Designing a minibinder against a Flavobacteriales N-acetylglucosaminyl transferase

The target is an N-acetylglucosaminyl transferase from Flavobacteriales, or possibly one domain of it: MVLGGSLGARRINQLIEKELDFLLSQNIQIIWQCGKLYFDEYKKFDSINHPASITHHPSPKVTVLAFIDRMDLVYAAADIVISRSGASSVSELCIVGKPTIFIPSPNVAEDHQTKNAKAISDKSGAILIKESELENQFEAVFSDLISNESKQSELSQNIKKLALPNATKDIVEEIVKLIK

The starting minibinder is: SERMREIRARLSLRRNMRRLIAEAKKEPDKDRRRRIVDEMIRHLREFARIMKGADYEAINKLIDLIRRKFLQ

Computed backbone of the complex, before any changes:
């Protein structure tokens, strides 16, 4: 069984909506963190809130959440993660060690998200898909990943190797910014 | 597992520090602000004990910065 999760971002929400039938056809369950700003738009896809099955697949489940209080439980449940590549997300996923597709936000200063994701993907620790390439690449990349346990294991092992020593530095820097 | 314990510690630290820093910035009473800072330090030290490869020098520098910012 494969569990997928998403962190809140407008373009990721649009991707999951567009690809929802494809994703569910892969016989998976989806945990979708869409963000508070977008929750009213996407809550209709939650399996509890729709009056009929989204697909003909046996017991597919989509859980749509505005925000996740217990990200540790969600990380533990996830088999594959689709995420932005902000410093905090990268550090967390390096510790968790789950197979990850990073979709960097192009609208951040100095392209830090792309740099963060590339540092991991260059070491075979995650898959990087640019936002501009999602329409061309997402389905093939996801299908290859979900069906390939050897690749999932390789990504997991490599990303875990990158957890140290950066686990302290980034959260310390985050806290310093809060103090100012 | 050990990795899940580390993730939980990290998420807990972030959540608690956001709350406590906001409280300390709004707290005019010196004694109450010291108690808030002591709680921040406790969370930072607990985090450092749980994380593999924790940078204790960086954590101690952050503790010093917090004391300078919020205590006279």
């Amino acid at each position: 069984m494969v569990l997928g999760g998403s962190l809140g971002a407008r373009r990721i929400n649009q991707l999951i909506e567009k690809e929802l039938d494809f994703l569910l056809s892969q016989n998976i369950q989806i945990i979708w963190q869409c963000g508070k700003l977008y929750f009213d738009e996407y809550k209709k896809f939650d399996s509890i809130n729709h009056p009929a099955s989204i697909t003909h697949h046996p017991s597919p489940k989509v859980t749509v959440l505005a925000f996740i209080d217990r990200m540790d439980l969600v990380y533990a449940a996830a088999d594959i993660v689709i995420s932005r590549s902000g410093a905090s997300s990268v550090s967390e996923l390096c510790i968790v060690g789950k197979p990850t597709i990073f979709i960097p936000s192009p609208n951040v200063a100095e392209d830090h998200q792309t740099k963060n994701a590339k540092a991991i993907s260059d070491k075979s620790g995650a898959i990087l898909i640019k936002e501009s390439e999602l329409e061309n690449q997402f389905e093939a990349v996801f299908s290859d990943l979900i069906s390939n346990e050897s690749k999932q294991s390789e990504l997991s092992q490599n990303i875990k190797k990158l957890a140290l020593p950066n686990a302290t530095k980034d959260i310390v820097e985050e806290i310093v910014k809060l103090i100012k | 597992s050990e990795r899940m314990r580390e993730i939980r510690a990290r998420l807990s630290l972030r959540r608690n520090m956001r709350r406590l820093i906001a409280e300390a910035k709004k707290e005019p009473d010196k004694d109450r602000r010291r108690r808030i800072v002591d709680e921040m330090i406790r969370h930072l030290r607990e985090f450092a004990r749980i994380m593999k490869g924790a940078d204790y020098e960086a954590i101690n520098k952050l503790i010093d910065l917090i004391r300078r910012k919020f205590l006279q």

Every structure and binding outcome here is computed, and nothing has been measured.

Take R14N+D55Q. The binder's Arg14, on helix 1, forms salt bridges with the target's Glu92 and Glu174 and a hydrogen bond with its Ser88, while Asp55, in a binder loop, makes a backbone hydrogen bond to target Thr168. Would trading the starting design for this mutant improve predicted binding? No, it is a large setback, with no reliable placement on the target. Short, neutral asparagine probably cannot span those acidic side chains, though either swap could be responsible.

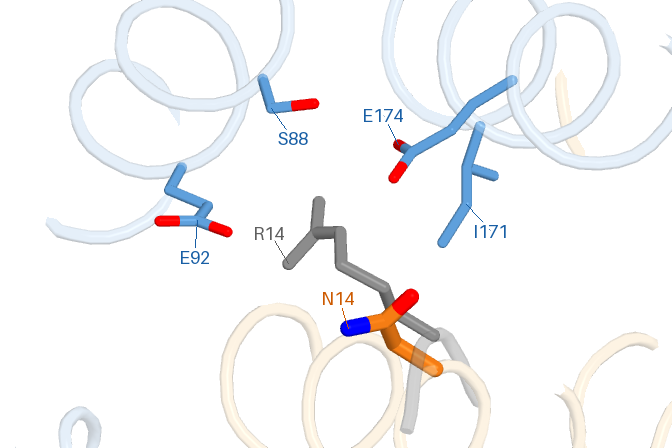
R14N is overlaid on the earlier pose near target Ser88, Glu92, Ile171 and Glu174, with the old side chain gray, the new one orange and target residues blue. Each close-up shows one of several predicted models, with close polar atoms joined by dashes; the discussion ignores those that don't recur across predictions.

One helical turn along, the binder's Arg18 pairs with target Glu174 and rests against Leu178. Is the target predicted to be bound less tightly after R18M? Yes, far less tightly, and the binder's position becomes uncertain. It is tempting to blame the missing salt bridge, but the trouble could just as well be methionine itself, and the contacts do not settle it.

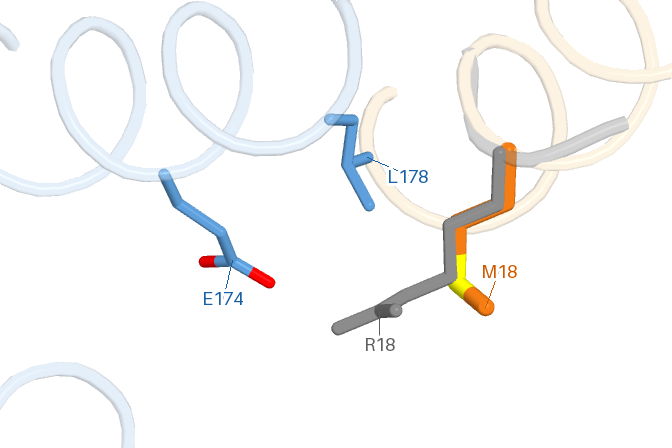
R18M is laid onto the earlier pose beside target Glu174 and Leu178.

The binder's Met17 touches target Ile175, and its Leu62, on helix 3, covers target Val172 and Ile175. Does M17Q+L62Q strengthen the modelled hold? No, predicted binding gets much weaker, and no convincing complex forms. A plausible cause is the polar amide at position 62 facing a greasy stretch of target helix, although the swaps are not tested apart.

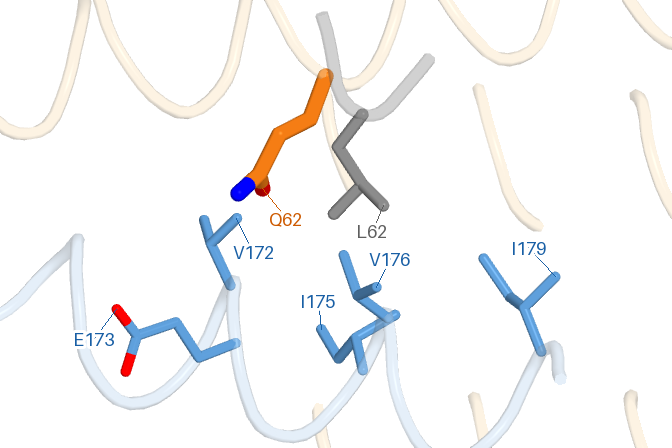
L62Q is superimposed on the earlier pose among target Val172, Ile175, Val176 and Ile179.

Now consider R10K+R18H. The binder's Arg10 lies against target Glu92 and Ile171, forms a salt bridge with Asp170 and hydrogen-bonds to the backbone of Ala167; its Arg18 meets target Glu174 and Leu178. Would this mutant give us a better predicted binder? No, it is a setback. Lys10 keeps only target Ile171, while His18 stays on Leu178 and hydrogen-bonds to Glu174. The binder's Arg3, Met4 and Ile7 also lose some packing. Lysine has arginine's charge without its broad, hydrogen-bonding tip, which may explain part of the loss.

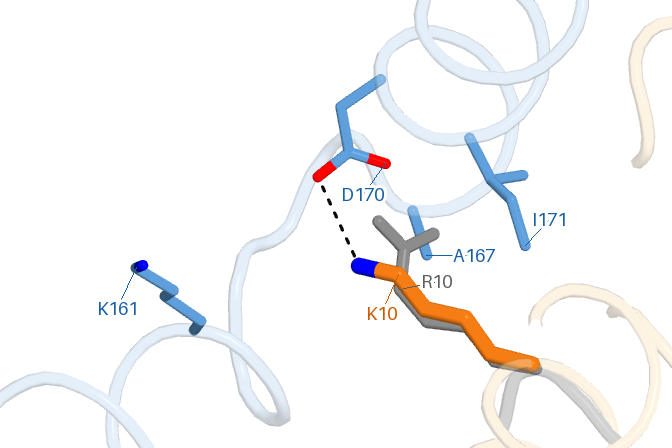
R10K appears near target Ala167, Asp170 and Ile171, with the old binder laid onto the new pose.

The binder's Arg3 hydrogen-bonds to the backbone of target Ile95 but sits against the similarly charged Lys160. R3E+D55H reverses that binder charge and also replaces the loop aspartate on target Thr168. Should we expect the target to be held less tightly? Yes, far less, and the prediction finds no dependable pose. Glutamate might suit a neighboring lysine, yet it cannot donate a hydrogen bond as arginine does. The loop swap may contribute too.

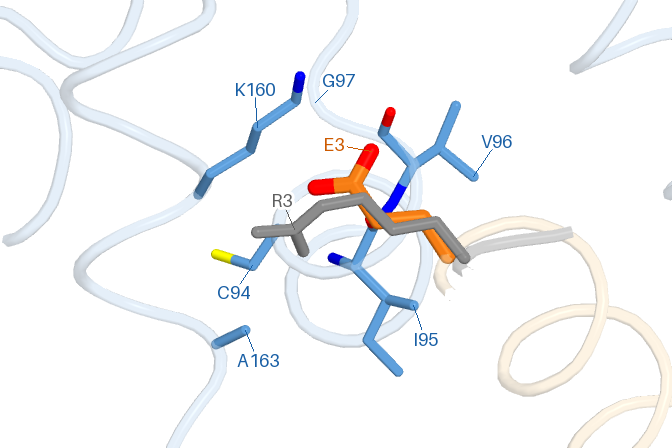
R3E is set on the earlier pose near target Ile95, Val96 and Lys160.

On binder helix 2, Phe47 contacts target Ile171, and on helix 3, Lys69 lies along target Ile179. Does F47H+K69W firm up the grip? No, computed binding is much weaker, with no trustworthy arrangement of the chains. Histidine may be too polar for the isoleucine it faces, or tryptophan too bulky for its spot.

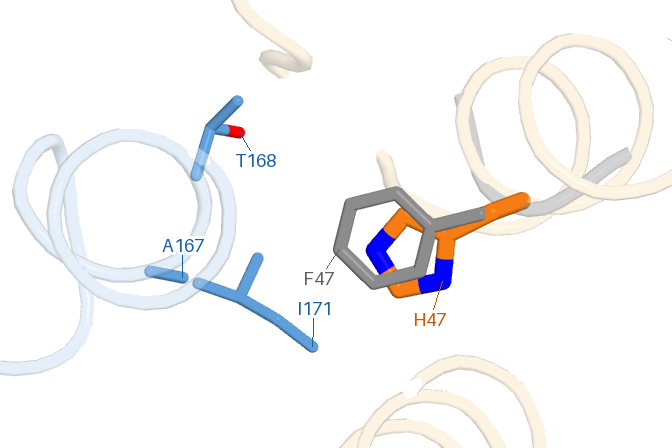
F47H is overlaid on the earlier pose beside target Ala167, Thr168 and Ile171.

R10Q+K25M removes the binder arginine that pairs with target Asp170, along with Lys25, which hydrogen-bonds to the backbone of the target's Leu178, Ile179 and Lys180. Would adopting this mutant improve the prediction? No, it is a major setback, and the binder cannot be placed with confidence. The end of a helix exposes carbonyls that welcome a lysine, so methionine probably gives up a useful cap, while glutamine removes a charge from acidic surroundings. Their shares of the damage are unknown.

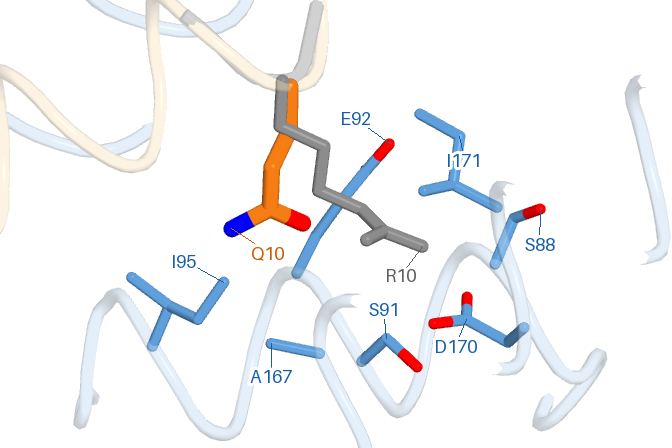
R10Q is laid onto the earlier pose among target Glu92, Ala167, Asp170 and Ile171.

Return to the binder's Met17, which leans on target Ile175. Will the modelled grip be looser after M17A? No, it is predicted to be tighter, and this mutant becomes the current lead. Ala17 still touches the same isoleucine. Alanine favors helices and has no flexible chain to immobilize on binding, so it may provide the contact at less cost.

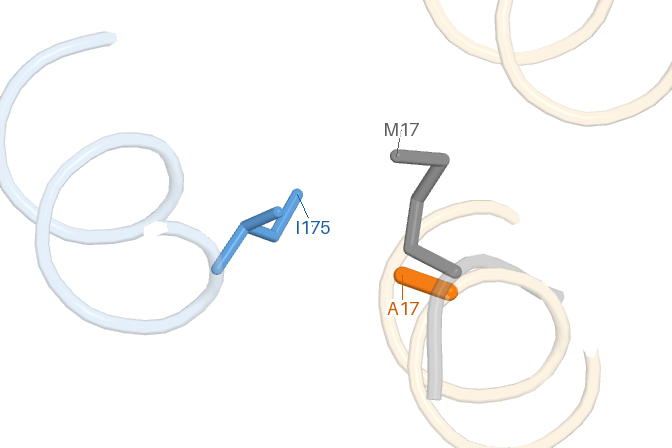
M17A is shown next to target Ile175.

On binder helix 3, Ala58 has no consistent partner, while Leu65 in the current lead touches target Val176 and Ile179. Does A58L+L65Y strengthen the hold? No, predicted binding stays roughly where it was, and the pair is not kept. Leu58 reaches target Thr168, Lys169 and Val172, while Tyr65 keeps Ile179 but loses Val176. The binder's Phe70 also meets target Ile179, and its Lys25 moves a backbone hydrogen bond there from target Lys180. The gains and losses may simply cancel.

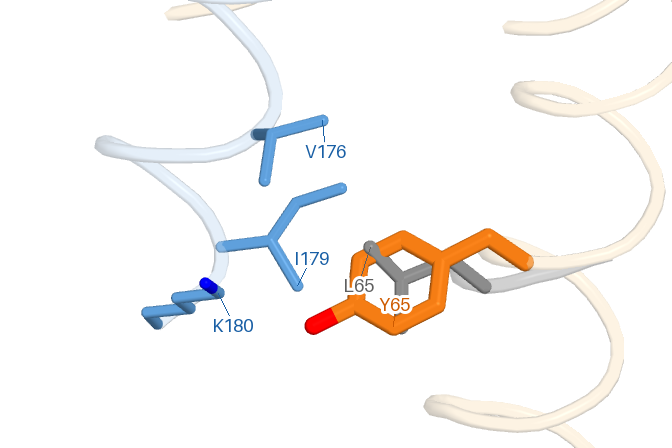
L65Y is shown with target Val176, Ile179 and Lys180.

The binder's Leu11 rests on target Met71 and Asp72, and its Ile59 on target Thr168. Would exchanging the current lead for L11F+I59L improve modelled binding? No, it is a step back. Phe11 keeps its partners and adds target Tyr75 and Glu92, and Leu59 stays on Thr168, but the binder's Arg15 now comes close to the target's Arg70. The larger ring may nudge the helix toward that repulsion, though the altered branching at position 59 could also matter.

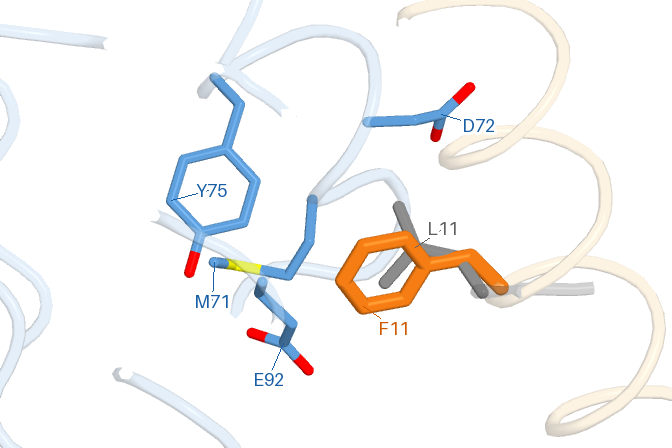
L11F is shown among target Met71, Asp72, Tyr75 and Glu92.

K25Y+L62D replaces the binder lysine that caps the target backbone at Leu178 and Lys180, and the leucine covering target Val172 and Ile175. Will the target be bound less tightly? Yes, far less tightly in the prediction. Tyr25 touches target Ile179 and keeps the hydrogen bond to Lys180, but not to Leu178. Asp62 sits against target Val172 and Val176, and binder Phe70 reaches target Ile179. Pressing a carboxylate against valines is probably costly, since it loses water and gains no polar partner, and the altered cap may add to that.

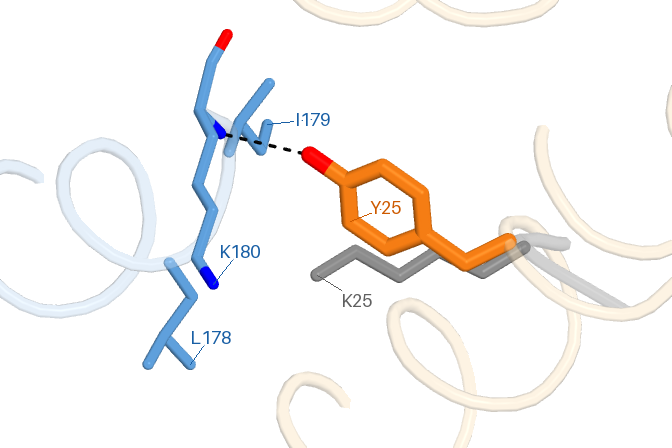
K25Y is shown beside target Leu178, Ile179 and Lys180.

In the current lead, Arg10 pairs with target Asp170 and touches Ile171, while Leu44, on binder helix 2, only grazes target Ile175. Does R10D+L44I make for a stronger hold? No, predicted binding is far weaker, and no credible pose emerges. Aspartate near the target's Asp170 and Glu92 likely turns attraction into repulsion, though isoleucine might also disturb helix 2.

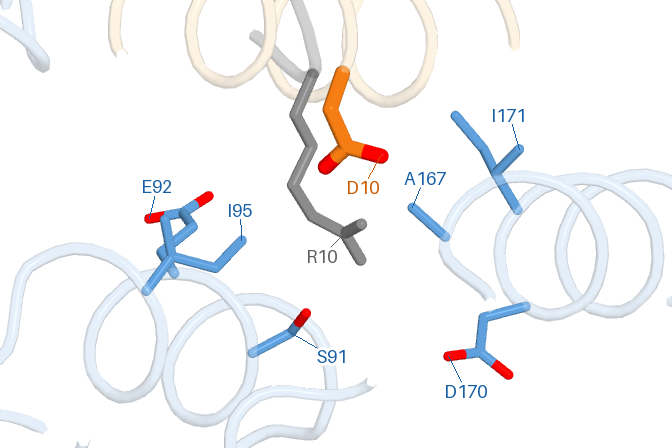
R10D is superimposed on the earlier pose near target Glu92, Asp170 and Ile171.

The binder's Leu13 lies across target Ile171 and Ile175, the latter just within reach of binder Leu44. Would L13V+L44F be a predicted improvement on the current lead? No, it is a severe setback that leaves the docking unresolved. Valine is shorter and less comfortable in a helix, so it may uncover the isoleucines, while phenylalanine may crowd the binder's own core.

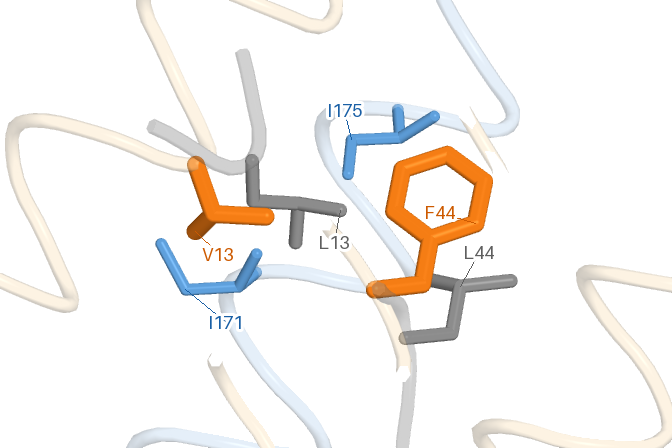
L13V+L44F is laid onto the earlier pose next to target Ile171 and Ile175.

The binder's Ile7 nestles against target Tyr75, Glu92 and Val96. Will I7L, which moves a single methyl group, loosen the binding? Yes, the target is predicted to be bound less tightly. Leu7 keeps those partners and adds target Asp72, binder Leu11 gains target Glu92, and binder Arg3 no longer has its charge close to target Lys160. These contacts do not explain the loss; isoleucine's shape may just fit better.

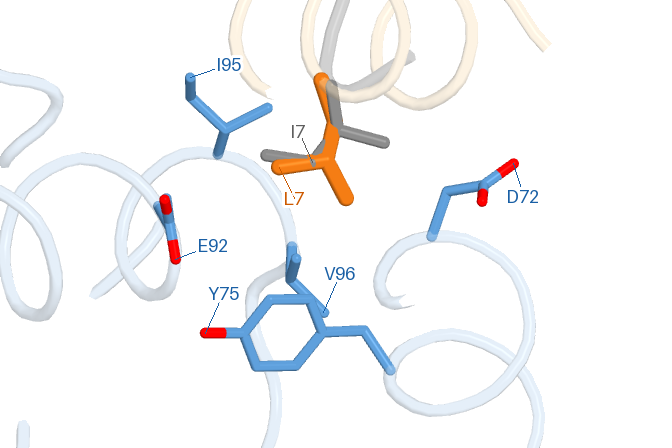
I7L is shown among target Asp72, Tyr75, Glu92, Ile95 and Val96.

The binder's Ala17 touches target Ile175, and its Arg18 still pairs with target Glu174 and leans on Leu178. Does A17E+R18A strengthen the hold? Yes, predicted binding is stronger, and this mutant is now the current lead. Glu17 stays against target Ile175, while Ala18 merely brushes Leu178. Binder Lys52 gains contact with target Leu164, although Arg10 loses its bridge to target Asp170 and Lys25 its hydrogen bond to target Lys180. The contacts offer no clear explanation. Perhaps glutamate and alanine steady an arginine-rich helix by easing its internal repulsion. In this setting, at least, the Arg18 salt bridge is dispensable.

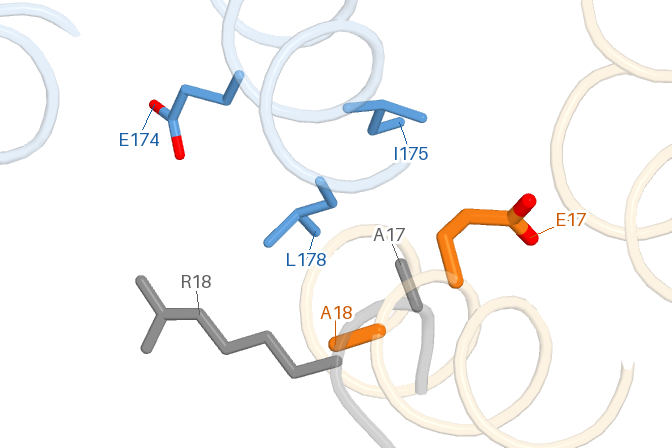
A17E+R18A is shown with target Glu174, Ile175 and Leu178.

The binder's Glu6 hardly reaches target Ile95, and its Leu65 sits on target Val176 and Ile179. Would moving to E6M+L65Y improve the computed binding? Yes, it is an improvement, and both swaps join the current lead. Met6 finds target Leu164, Tyr65 covers both Val176 and Ile179, and the binder's Lys25 and Phe70 settle against Ile179 too. Extra hydrophobic contact at both ends of the interface is the likely reason. L65Y brought no gain alongside A58L, which points toward Met6, but the background has changed and neither swap can take sole credit.

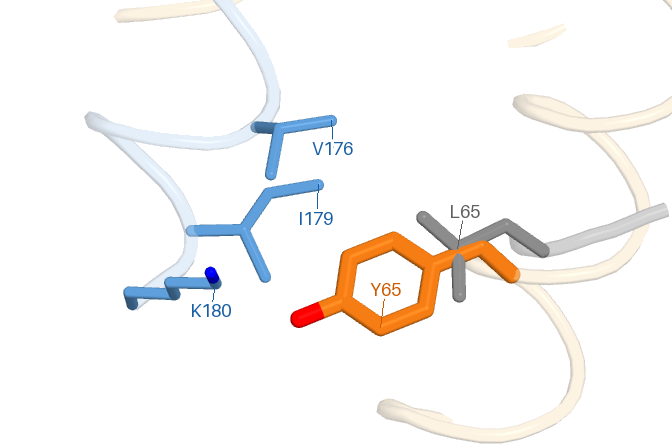
L65Y is shown beside target Val176, Ile179 and Lys180.

The binder's Met4 touches target Ala76, and its Leu62 remains on target Val172 and Ile175. Will the target be held less tightly after M4I+L62F? Yes, far less tightly by prediction, with no well-defined complex, so the current lead stays. Both swaps remain hydrophobic, which suggests a problem of shape: the ring may not fit at position 62, or isoleucine may lack methionine's reach.

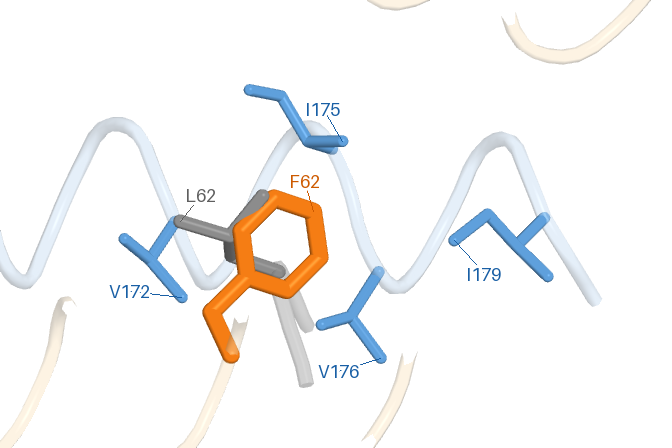
L62F is overlaid on the earlier pose among target Val172, Ile175, Val176 and Ile179.

The best design overall carries E6M+M17E+R18A+L65Y relative to the start. It is predicted to bind far better, with a confidently modelled interface: SERMRMIRARLSLRRNEARLIAEAKKEPDKDRRRRIVDEMIRHLREFARIMKGADYEAINKLIDYIRRKFLQ

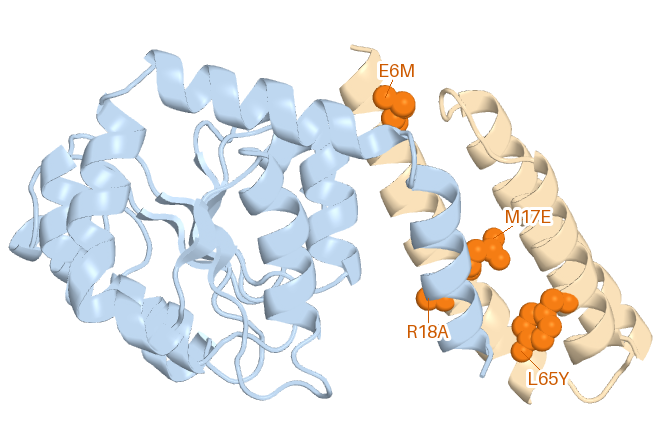
The final complex has the target in pale blue and the binder in pale orange, with side chains that differ from the start as orange spheres.

So what does this target want from a binder? The predictions favor close-fitting hydrophobic cover for its terminal helix, along Ile171, Val172, Ile175, Val176, Leu178 and Ile179. The binder supplies this through Leu13, Ile21, Phe47, Leu62, Tyr65, Ile66 and Phe70. Beside that strip, binder Ile7 fits against target Tyr75 and Val96, Leu11 against target Met71, and Met6 against target Leu164.

The favored designs also keep arginines at binder positions 10 and 14 facing the acidic patch around target Glu92 and Glu174, and Arg8 opposite target Asp72. The binder's Arg3 and Lys25 donate hydrogen bonds to the target backbone, and its Asp55 rests on target Thr168. Binder position 17 does better with alanine than methionine, and better again with glutamate when position 18 becomes alanine.

The predictions argue directly against leucine at binder position 7 and, in the starting design, methionine at 18. With less certainty, because the swaps came in pairs, they discourage replacing Arg3, Arg10, Arg14, Lys25 or Asp55, shrinking Leu13, enlarging Leu11, making Phe47 polar, or putting a polar, charged or aromatic residue at 62. They favor a side chain whose shape and chemistry suit its site over one that merely touches more of the target.